The target was immunity protein 8 of a polymorphic toxin system from Pseudomonadota. Its site was a stretch of beta strands bordered by loops and a helix, with a mix of nonpolar, polar and charged side chains, and the binder was a helical miniprotein of 88 residues. All structures and binding effects described here were predicted, and none was measured.

Target sequence: MHLEIKSIFSIELDKEEEPESPKCCCVSIRAQIGIRGKEASEQFNFYAITPEFLLEYPEVRWGRGYLLLPEFSWNEVERMLEKLISGISASSWEDAALRLNSYLEWEFDNYQSVDR

Starting binder sequence: GAEEAYREFKELLKRVVREVRRSPVVRRDSRLTSRLDRILYDMLYLVEKYGGARYYIRLLEELLRKVREGDREGMIRFASDYERARAQ

Here is the predicted structure of the unmutated complex.
Amino acid sequence: MHLEIKSIFSIELDKEEEPESPKCCCVSIRAQIGIRGKEASEQFNFYAITPEFLLEYPEVRWGRGYLLLPEFSWNEVERMLEKLISGISASSWEDAALRLNSYLEWEFDNYQSVDR
Amino acid sequence: GAEEAYREFKELLKRVVREVRRSPVVRRDSRLTSRLDRILYDMLYLVEKYGGARYYIRLLEELLRKVREGDREGMIRFASDYERARAQ
């Protein structure tokens, strides 16, 4: 199966806008990913983060959910996400989503039994 | 009108997102980080889908004040109140 990025955006950037400080930022990104040729997609979240941001705003955590890059650009973010999805070999959508979830945050990964 | 309110909402939303991202109080609390991120995205979705930006501007102003004051308990209460209102 071939995966496809259906859409990608950031809450803090308008269309094609770059951050004011591309070398020092942590940009929240949402991507809709699905199977090529099918309309269905599911949401995956991650942060595009630079080393300078981590030095300025220190944090201790495991790195999952972070795309680490020296300087933000949509071109690099999209290129890396395309590289990730093209490297996934899976026999079902659920298997593909679980593998994506080891890098990104799948919207259904940490779902809890919350009423509603 | 409505386009002016939406533009004001978007500018404030971006500011709040950045302030939340830089807050040491929020960054030390991964659950609070995740809840606030989810809430901010939900606000954007609702405003874009249904309008009503002025209501959400007031919510964002409240949240921004708590972030700037480092009021962790206030931010948790804000998140809980929002989530409760959404469940109705």
């Amino acid at each position: 199966m071939h995966l496809e990025i259906k859409s990608i955006f950031s809450i803090e950037l308008d269309k094609e806008e770059e951050p004011e400080s591309p070398k020092c930022c942590c940009v929240s990104i949402r991507a809709q990913i699905g199977i090529r040729g099918k309309e269905a997609s599911e949401q995956f979240n991650f942060y595009a983060i630079t080393p300078e941001f981590l030095l300025e705003y220190p944090e201790v955590r495991w790195g999952r959910g972070y795309l680490l890059l020296p300087e933000f650009s949509w071109n690099e973010v999209e290129r890396m996400l395309e590289k990730l999805i093209s490297g996934i070999s899976a026999s079902s959508w659920e298997d593909a989503a679980l593998r994506l979830n080891s890098y990104l945050e799948w919207e259904f990964d940490n779902y809890q039994s919350v009423d509603r | 009108g409505a386009e002016e309110a939406y533009r004001e909402f978007k500018e404030l939303l971006k500011r709040v997102v950045r302030e939340v991202r830089r807050s040491p109080v929020v960054r030390r609390d991964s659950r609070l980080t995740s809840r606030l991120d989810r809430i901010l995205y939900d606000m954007l979705y609702l405003v874009e889908k249904y309008g009503g930006a002025r209501y959400y501007i007031r919510l964002l102003e409240e949240l921004l004040r708590k972030v700037r004051e480092g009021d962790r308990e206030g931010m948790i209460r804000f998140a809980s109140d929002y989530e409760r209102a959404r469940a109705q």

Each mutant was compared with the parent, meaning the best design up to that point.

The first mutant carried Arg21Tyr, in the binder's first helix. The arginine had formed a salt bridge with target Glu12, hydrogen-bonded to the backbone of Cys26, and rested against Cys26, Tyr47 and Phe53. The mutant ranked about level with the parent and was set aside. Tyrosine lay against target Ser28 and Tyr47, while binder Asp37 gained links to target Ser28 and Arg30, which may have offset the lost polar contacts.

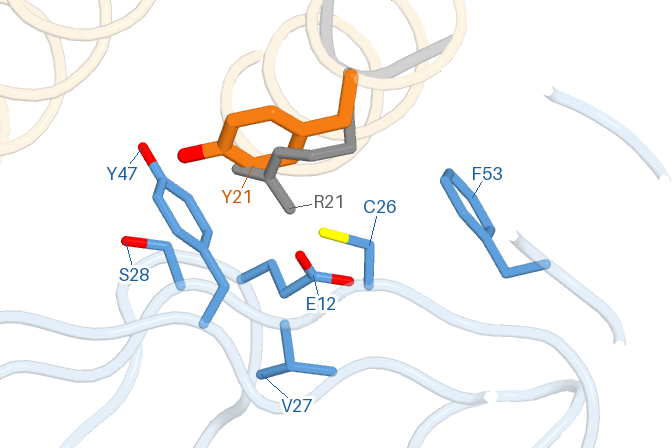
Arg21Tyr near target Glu12, Cys26, Ser28 and Tyr47, with the old side chain in gray, the new one in orange and target residues in blue. These views use one predicted model apiece and draw its polar contacts as dashes; only those that persist from model to model count as bonds in the text.

The next mutant paired Arg21Tyr with Ala87Arg, in the fifth helix, where the alanine had made no lasting contact with the target. Again the ranking hardly moved, and the parent stayed. Binder Tyr21 sat as before and Arg87 found no steady partner, suggesting that position 87 lay outside the interface.

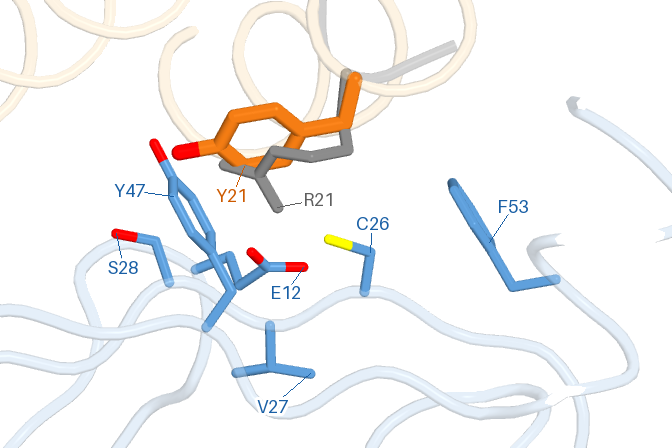
The Arg21Tyr edit of this pair, among target Glu12, Ser28, Tyr47 and Phe53.

Thr33Met and Ser34Tyr changed neighbors in the third helix. The threonine had only grazed target Tyr47, and the serine had no regular contact. This mutant ranked better and became the parent. Both new side chains packed against target Tyr47, and the new tyrosine also met Glu105 and hydrogen-bonded to Arg61. Larger residues probably covered surface that the small ones could not reach, though the gain could not be assigned to either edit alone.

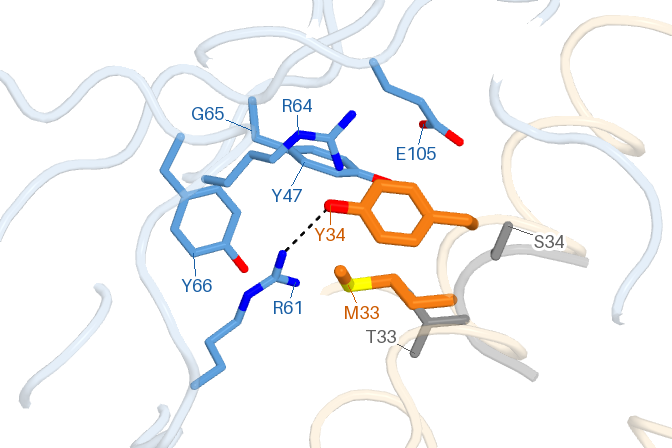
Thr33Met and Ser34Tyr beside target Tyr47, Arg61 and Glu105.

Arg27Glu reversed a charge in the second helix. The arginine had lain against target Phe53, Tyr57 and Glu59, with a hydrogen bond to the Tyr57 backbone and a salt bridge to Glu59. The result ranked far worse, and the binder could no longer be placed reliably on the target. Glutamate would probably be repelled by target Glu59, and it could not donate the hydrogen bond.

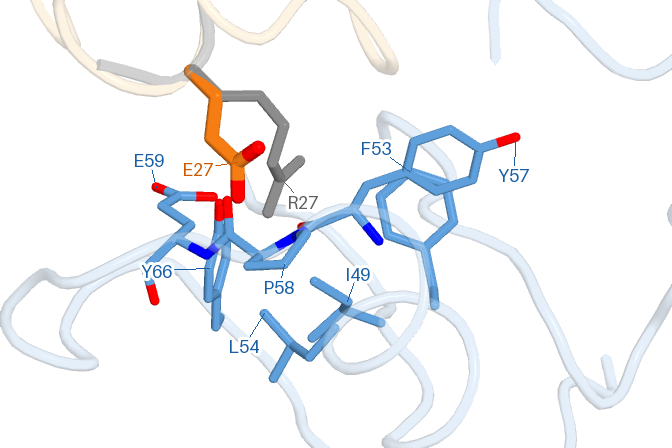
Arg27Glu laid onto the parent's pose, near target Phe53, Tyr57 and Glu59.

Arg27Asn replaced the same arginine, this time together with Asp37Met in the third helix, where the aspartate had hydrogen-bonded to target Ser28. The pair ranked far worse. No dependable bound arrangement emerged. Asparagine was neutral and probably too short to stand in for arginine, and methionine gave up a polar contact, so either edit could have been responsible.

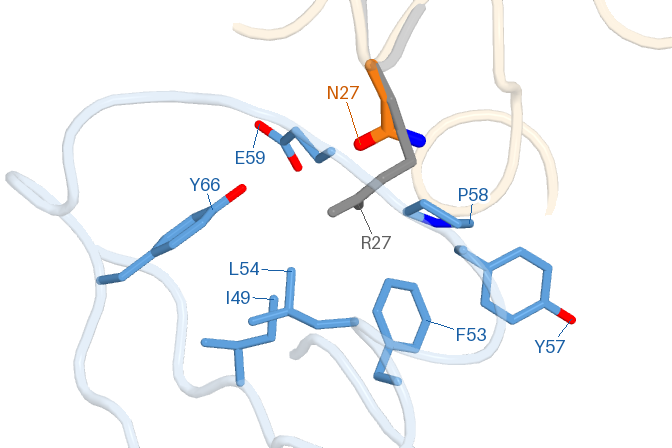
Arg27Asn superimposed on the parent's pose, with target Phe53, Tyr57 and Glu59.

Arg27Tyr, made alone, put an aromatic ring where the arginine had met target Phe53, Tyr57 and Glu59. It too ranked far worse, leaving the binder's placement uncertain. A large side chain able to pack against aromatic rings was apparently not enough, and the position seemed to need arginine's combination of reach and positive charge.

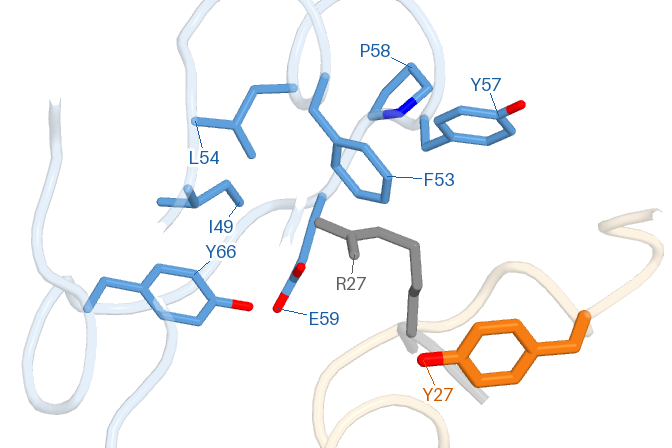
Arg27Tyr overlaid on the parent's pose, beside target Phe53, Tyr57 and Glu59.

Arg21Lys came with Met33His. The arginine had contacted target Glu12, Cys26, Tyr47 and Phe53, and the methionine had leaned on Tyr47. Together the edits ranked far worse. Lysine kept the arginine's contacts except the one with target Phe53, and histidine both touched and hydrogen-bonded to Tyr47, but binder Tyr34 came away from that ring. A more polar residue at position 33 may have disturbed the packing, although such modest changes did not fully explain so large a drop.

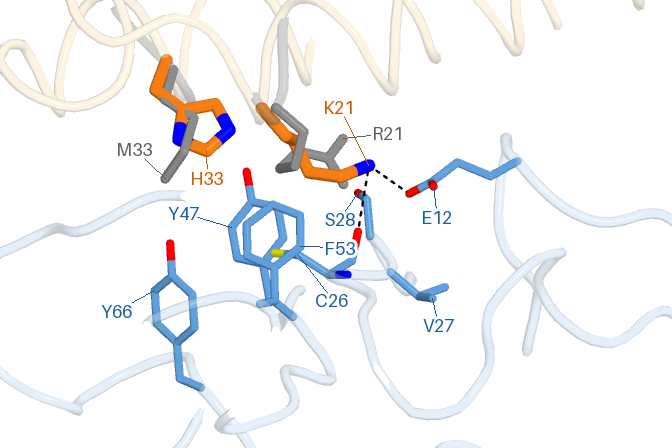
Arg21Lys and Met33His among target Glu12, Cys26, Tyr47 and Phe53.

Arg21Met exchanged the same arginine, with its salt bridge to target Glu12 and hydrogen bond to Cys26, for a flexible nonpolar chain. The mutant ranked better, and the edit was carried forward. Methionine packed only against target Tyr47. Binder Arg18 now engaged target Glu12, and binder Arg27 moved its hydrogen bond from target Tyr57 to Tyr66. Position 21 evidently needed no charge, and methionine may have fitted beside the target's ring more easily than a rigid tyrosine had.

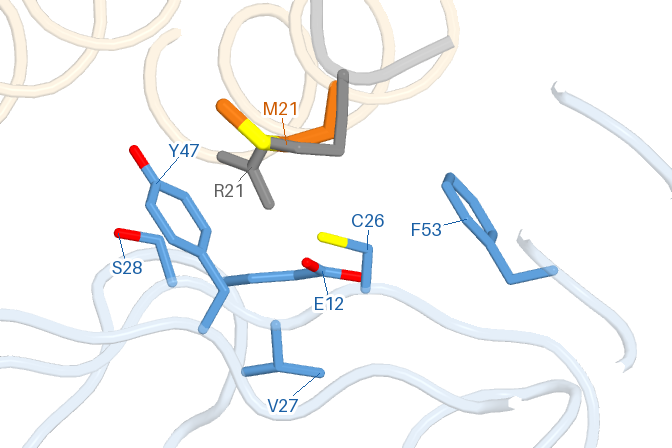
Arg21Met with target Glu12, Cys26, Tyr47 and Phe53.

Arg22Phe altered the next residue along the first helix, which had rested on target Phe53 and Tyr57. This mutant ranked far worse than the parent and gave no trustworthy pose. The earlier packing did not explain this, since phenylalanine can also pack against rings. Arginine's flexibility, or its charge near an acidic part of the target, may have mattered.

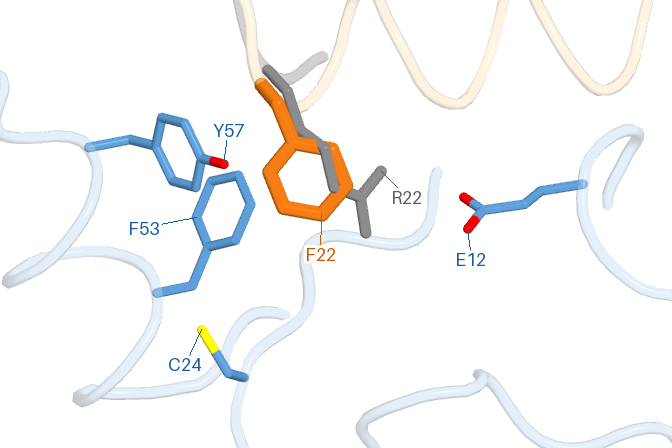
Arg22Phe laid onto the parent's pose, near target Glu12, Phe53 and Tyr57.

Asp37Glu and Arg38Glu were made together in the third helix. The aspartate had hydrogen-bonded to target Ser28 and Tyr47 and paired with Arg30, while the arginine had formed a salt bridge with target Glu105. The combination ranked far worse. The binder shifted, its Glu37 kept the hydrogen bonds but lost the salt bridge, and its Glu38 had no steady partner. Binder Glu11 also came close to the like-charged target Asp14. Reversing the charge at position 38 was a plausible cause, but it was not tested alone.

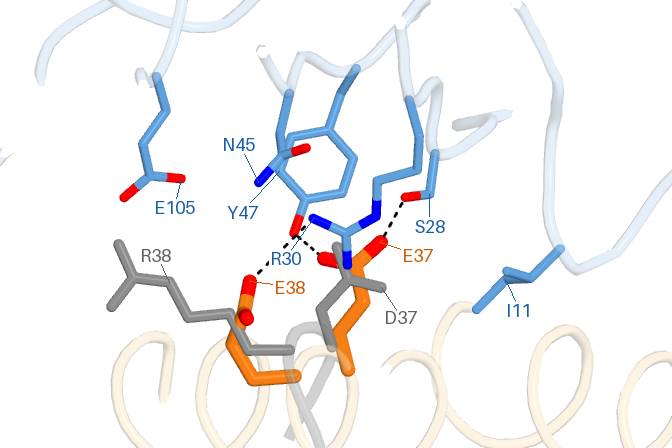
Asp37Glu and Arg38Glu facing target Ser28, Arg30, Tyr47 and Glu105.

Tyr34Trp and Tyr41Asp replaced two rings on that helix. Binder Tyr34 had touched target Tyr47 and Arg61. Binder Tyr41 had packed against target Phe9, Ile11 and Arg30 and hydrogen-bonded to the backbones of Ile11 and Ser28. The mutant ranked worse. In a shifted pose, tryptophan lay against target Asn45, Tyr47, Gly65 and Glu105, while aspartate paired with Arg30 and hydrogen-bonded to Gln43 and Asn45. These polar links may not have repaid the loss of cover over target Phe9 and Ile11, though the bulkier tryptophan could also have contributed.

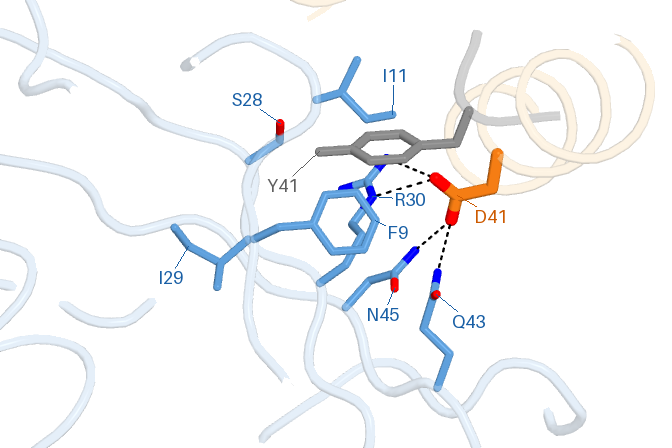
Tyr41Asp among target Phe9, Ile11, Arg30, Gln43 and Asn45.

Leu13Val and Val17Ala shortened two side chains of the first helix, both of which had packed against target Ile11. The ranking was essentially unchanged, and neither edit was kept. Valine still reached Ile11, whereas alanine only skimmed it and Glu12. Binder Leu44 gained contact with target Ile11, perhaps compensating for the lost bulk.

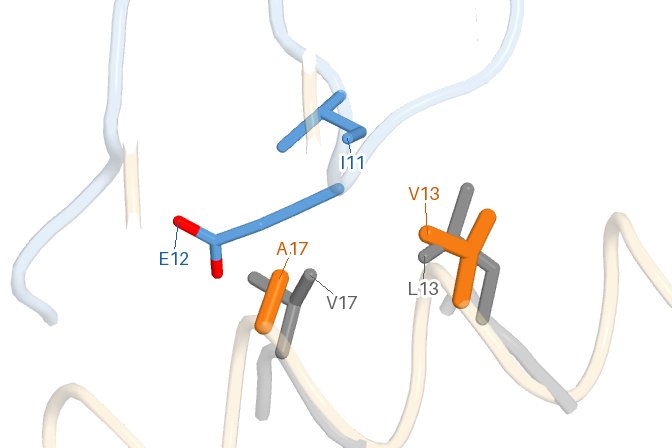
Leu13Val and Val17Ala next to target Ile11 and Glu12.

Arg18Lys was combined with Arg38Ile. Binder Arg18 had held target Glu12 through packing, a salt bridge and a backbone hydrogen bond, and binder Arg38 had paired with target Glu105. This pair ranked worse. Lysine made only glancing contact with target Glu12 and Glu20, as did isoleucine with Arg30. Losing the salt bridges probably accounted for the decline, with each edit's share unknown.

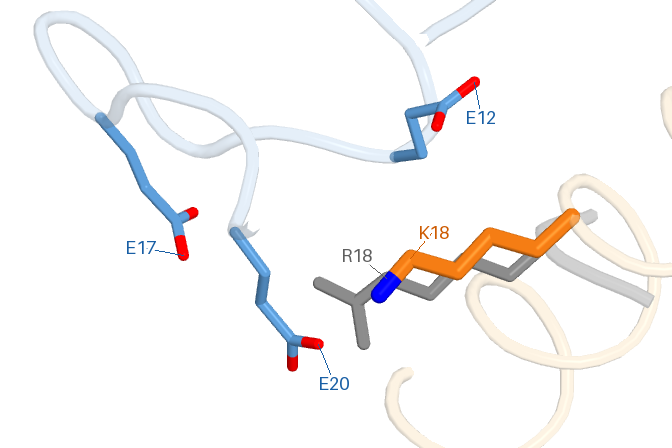
Arg18Lys near target Glu12, Glu17 and Glu20.

Asp37Asn removed the charge from the binder residue that had contacted target Ser28, Tyr47 and Arg30. It ranked about the same as the parent, which was retained. The pose shifted and the salt bridge to Arg30 disappeared, but asparagine preserved the hydrogen bonds to Ser28 and Tyr47. A short polar side chain therefore seemed sufficient here, with or without a charge.

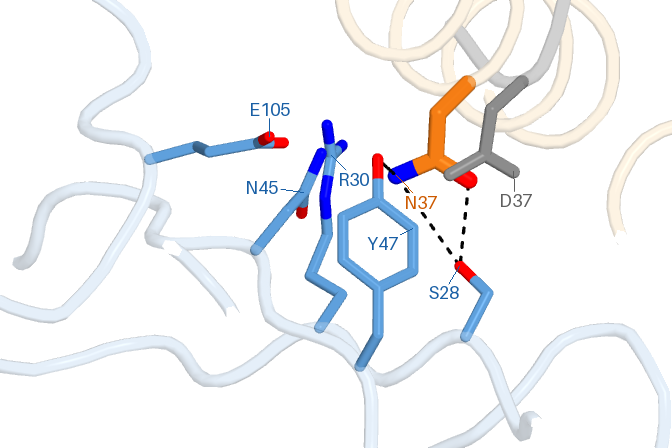
Asp37Asn with target Ser28, Arg30 and Tyr47.

Val17Met lengthened a side chain in the first helix that had touched only target Ile11. The mutant ranked better and took over as parent. Methionine kept that contact and extended to target Ser28, while binder Arg18 lost its hydrogen bond to the target's Glu12 backbone. Since alanine had been tolerated here in a paired edit, valine may have contributed little, and the longer chain probably filled space that neither could reach.

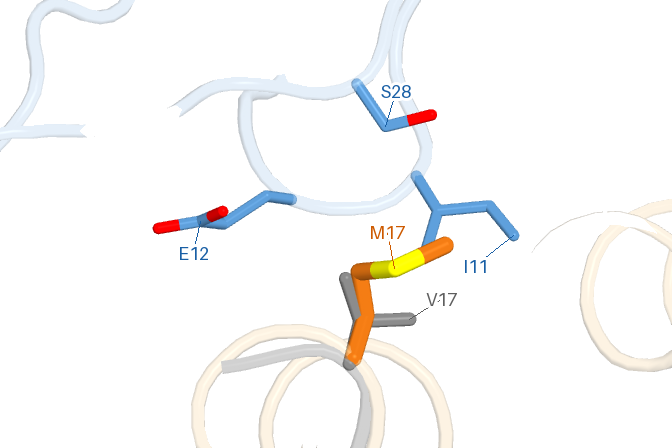
Val17Met beside target Ile11, Glu12 and Ser28.

Arg38Phe and Leu40Pro both fell in the third helix, where the arginine had paired with target Glu105 and the leucine had just brushed Ile11. The mutant ranked worse. Phenylalanine settled against target Tyr111, and proline remained at the fringe of Ile11. The missing salt bridge could have been the cause, as could proline, which lacks the backbone hydrogen that a helix uses for bonding.

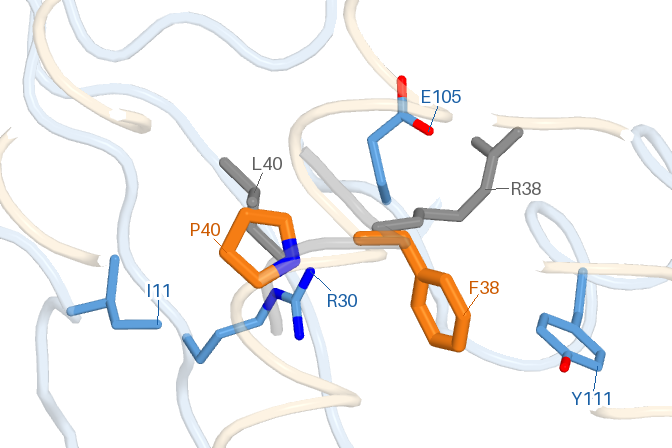
Arg38Phe and Leu40Pro with target Ile11, Arg30, Glu105 and Tyr111.

The best design overall carried Val17Met, Arg21Met, Thr33Met and Ser34Tyr. It ranked far better than the starting binder, and its interface was predicted with confidence.

Final binder sequence: GAEEAYREFKELLKRVMREVMRSPVVRRDSRLMYRLDRILYDMLYLVEKYGGARYYIRLLEELLRKVREGDREGMIRFASDYERARAQ

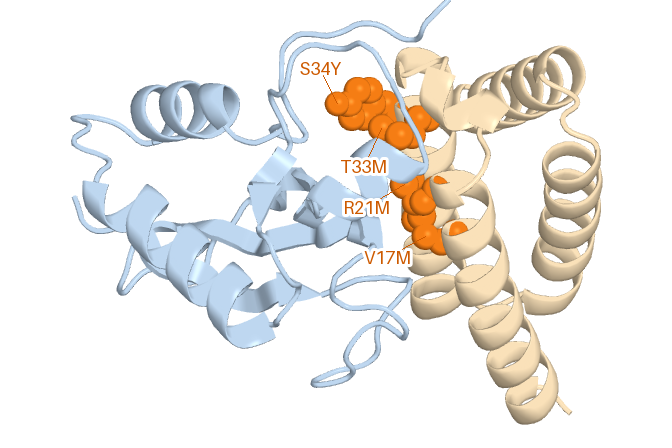
The final complex, with the target in pale blue, the binder in pale orange and the side chains changed from the start as orange spheres.

The predictions favored a binder that covered target Ile11 and Tyr47 with nonpolar and aromatic side chains. That meant methionine at binder positions 17 and 21, each supported by a single edit, and Met33 with Tyr34, supported as a pair. Binder Tyr41 covered target Phe9 and Ile11 while bonding to the backbone, and position 37 suited aspartate or asparagine, hydrogen-bonded to target Ser28 and Tyr47.

Around that center, the predictions favored arginines facing the target's acidic loops. The evidence was strongest for binder Arg27, by target Glu59 and Phe53, and binder Arg22, by target Glu12, Phe53 and Tyr57. Binder Arg18 and Arg38 also seemed worth keeping, though they were only changed alongside other edits. The clearest things to avoid for predicted binding were aromatic replacements at positions 22 and 27 and an acid at 27. Paired edits also cautioned against an acid at 38 or 41, lysine at 21 with histidine at 33, and proline within the third helix.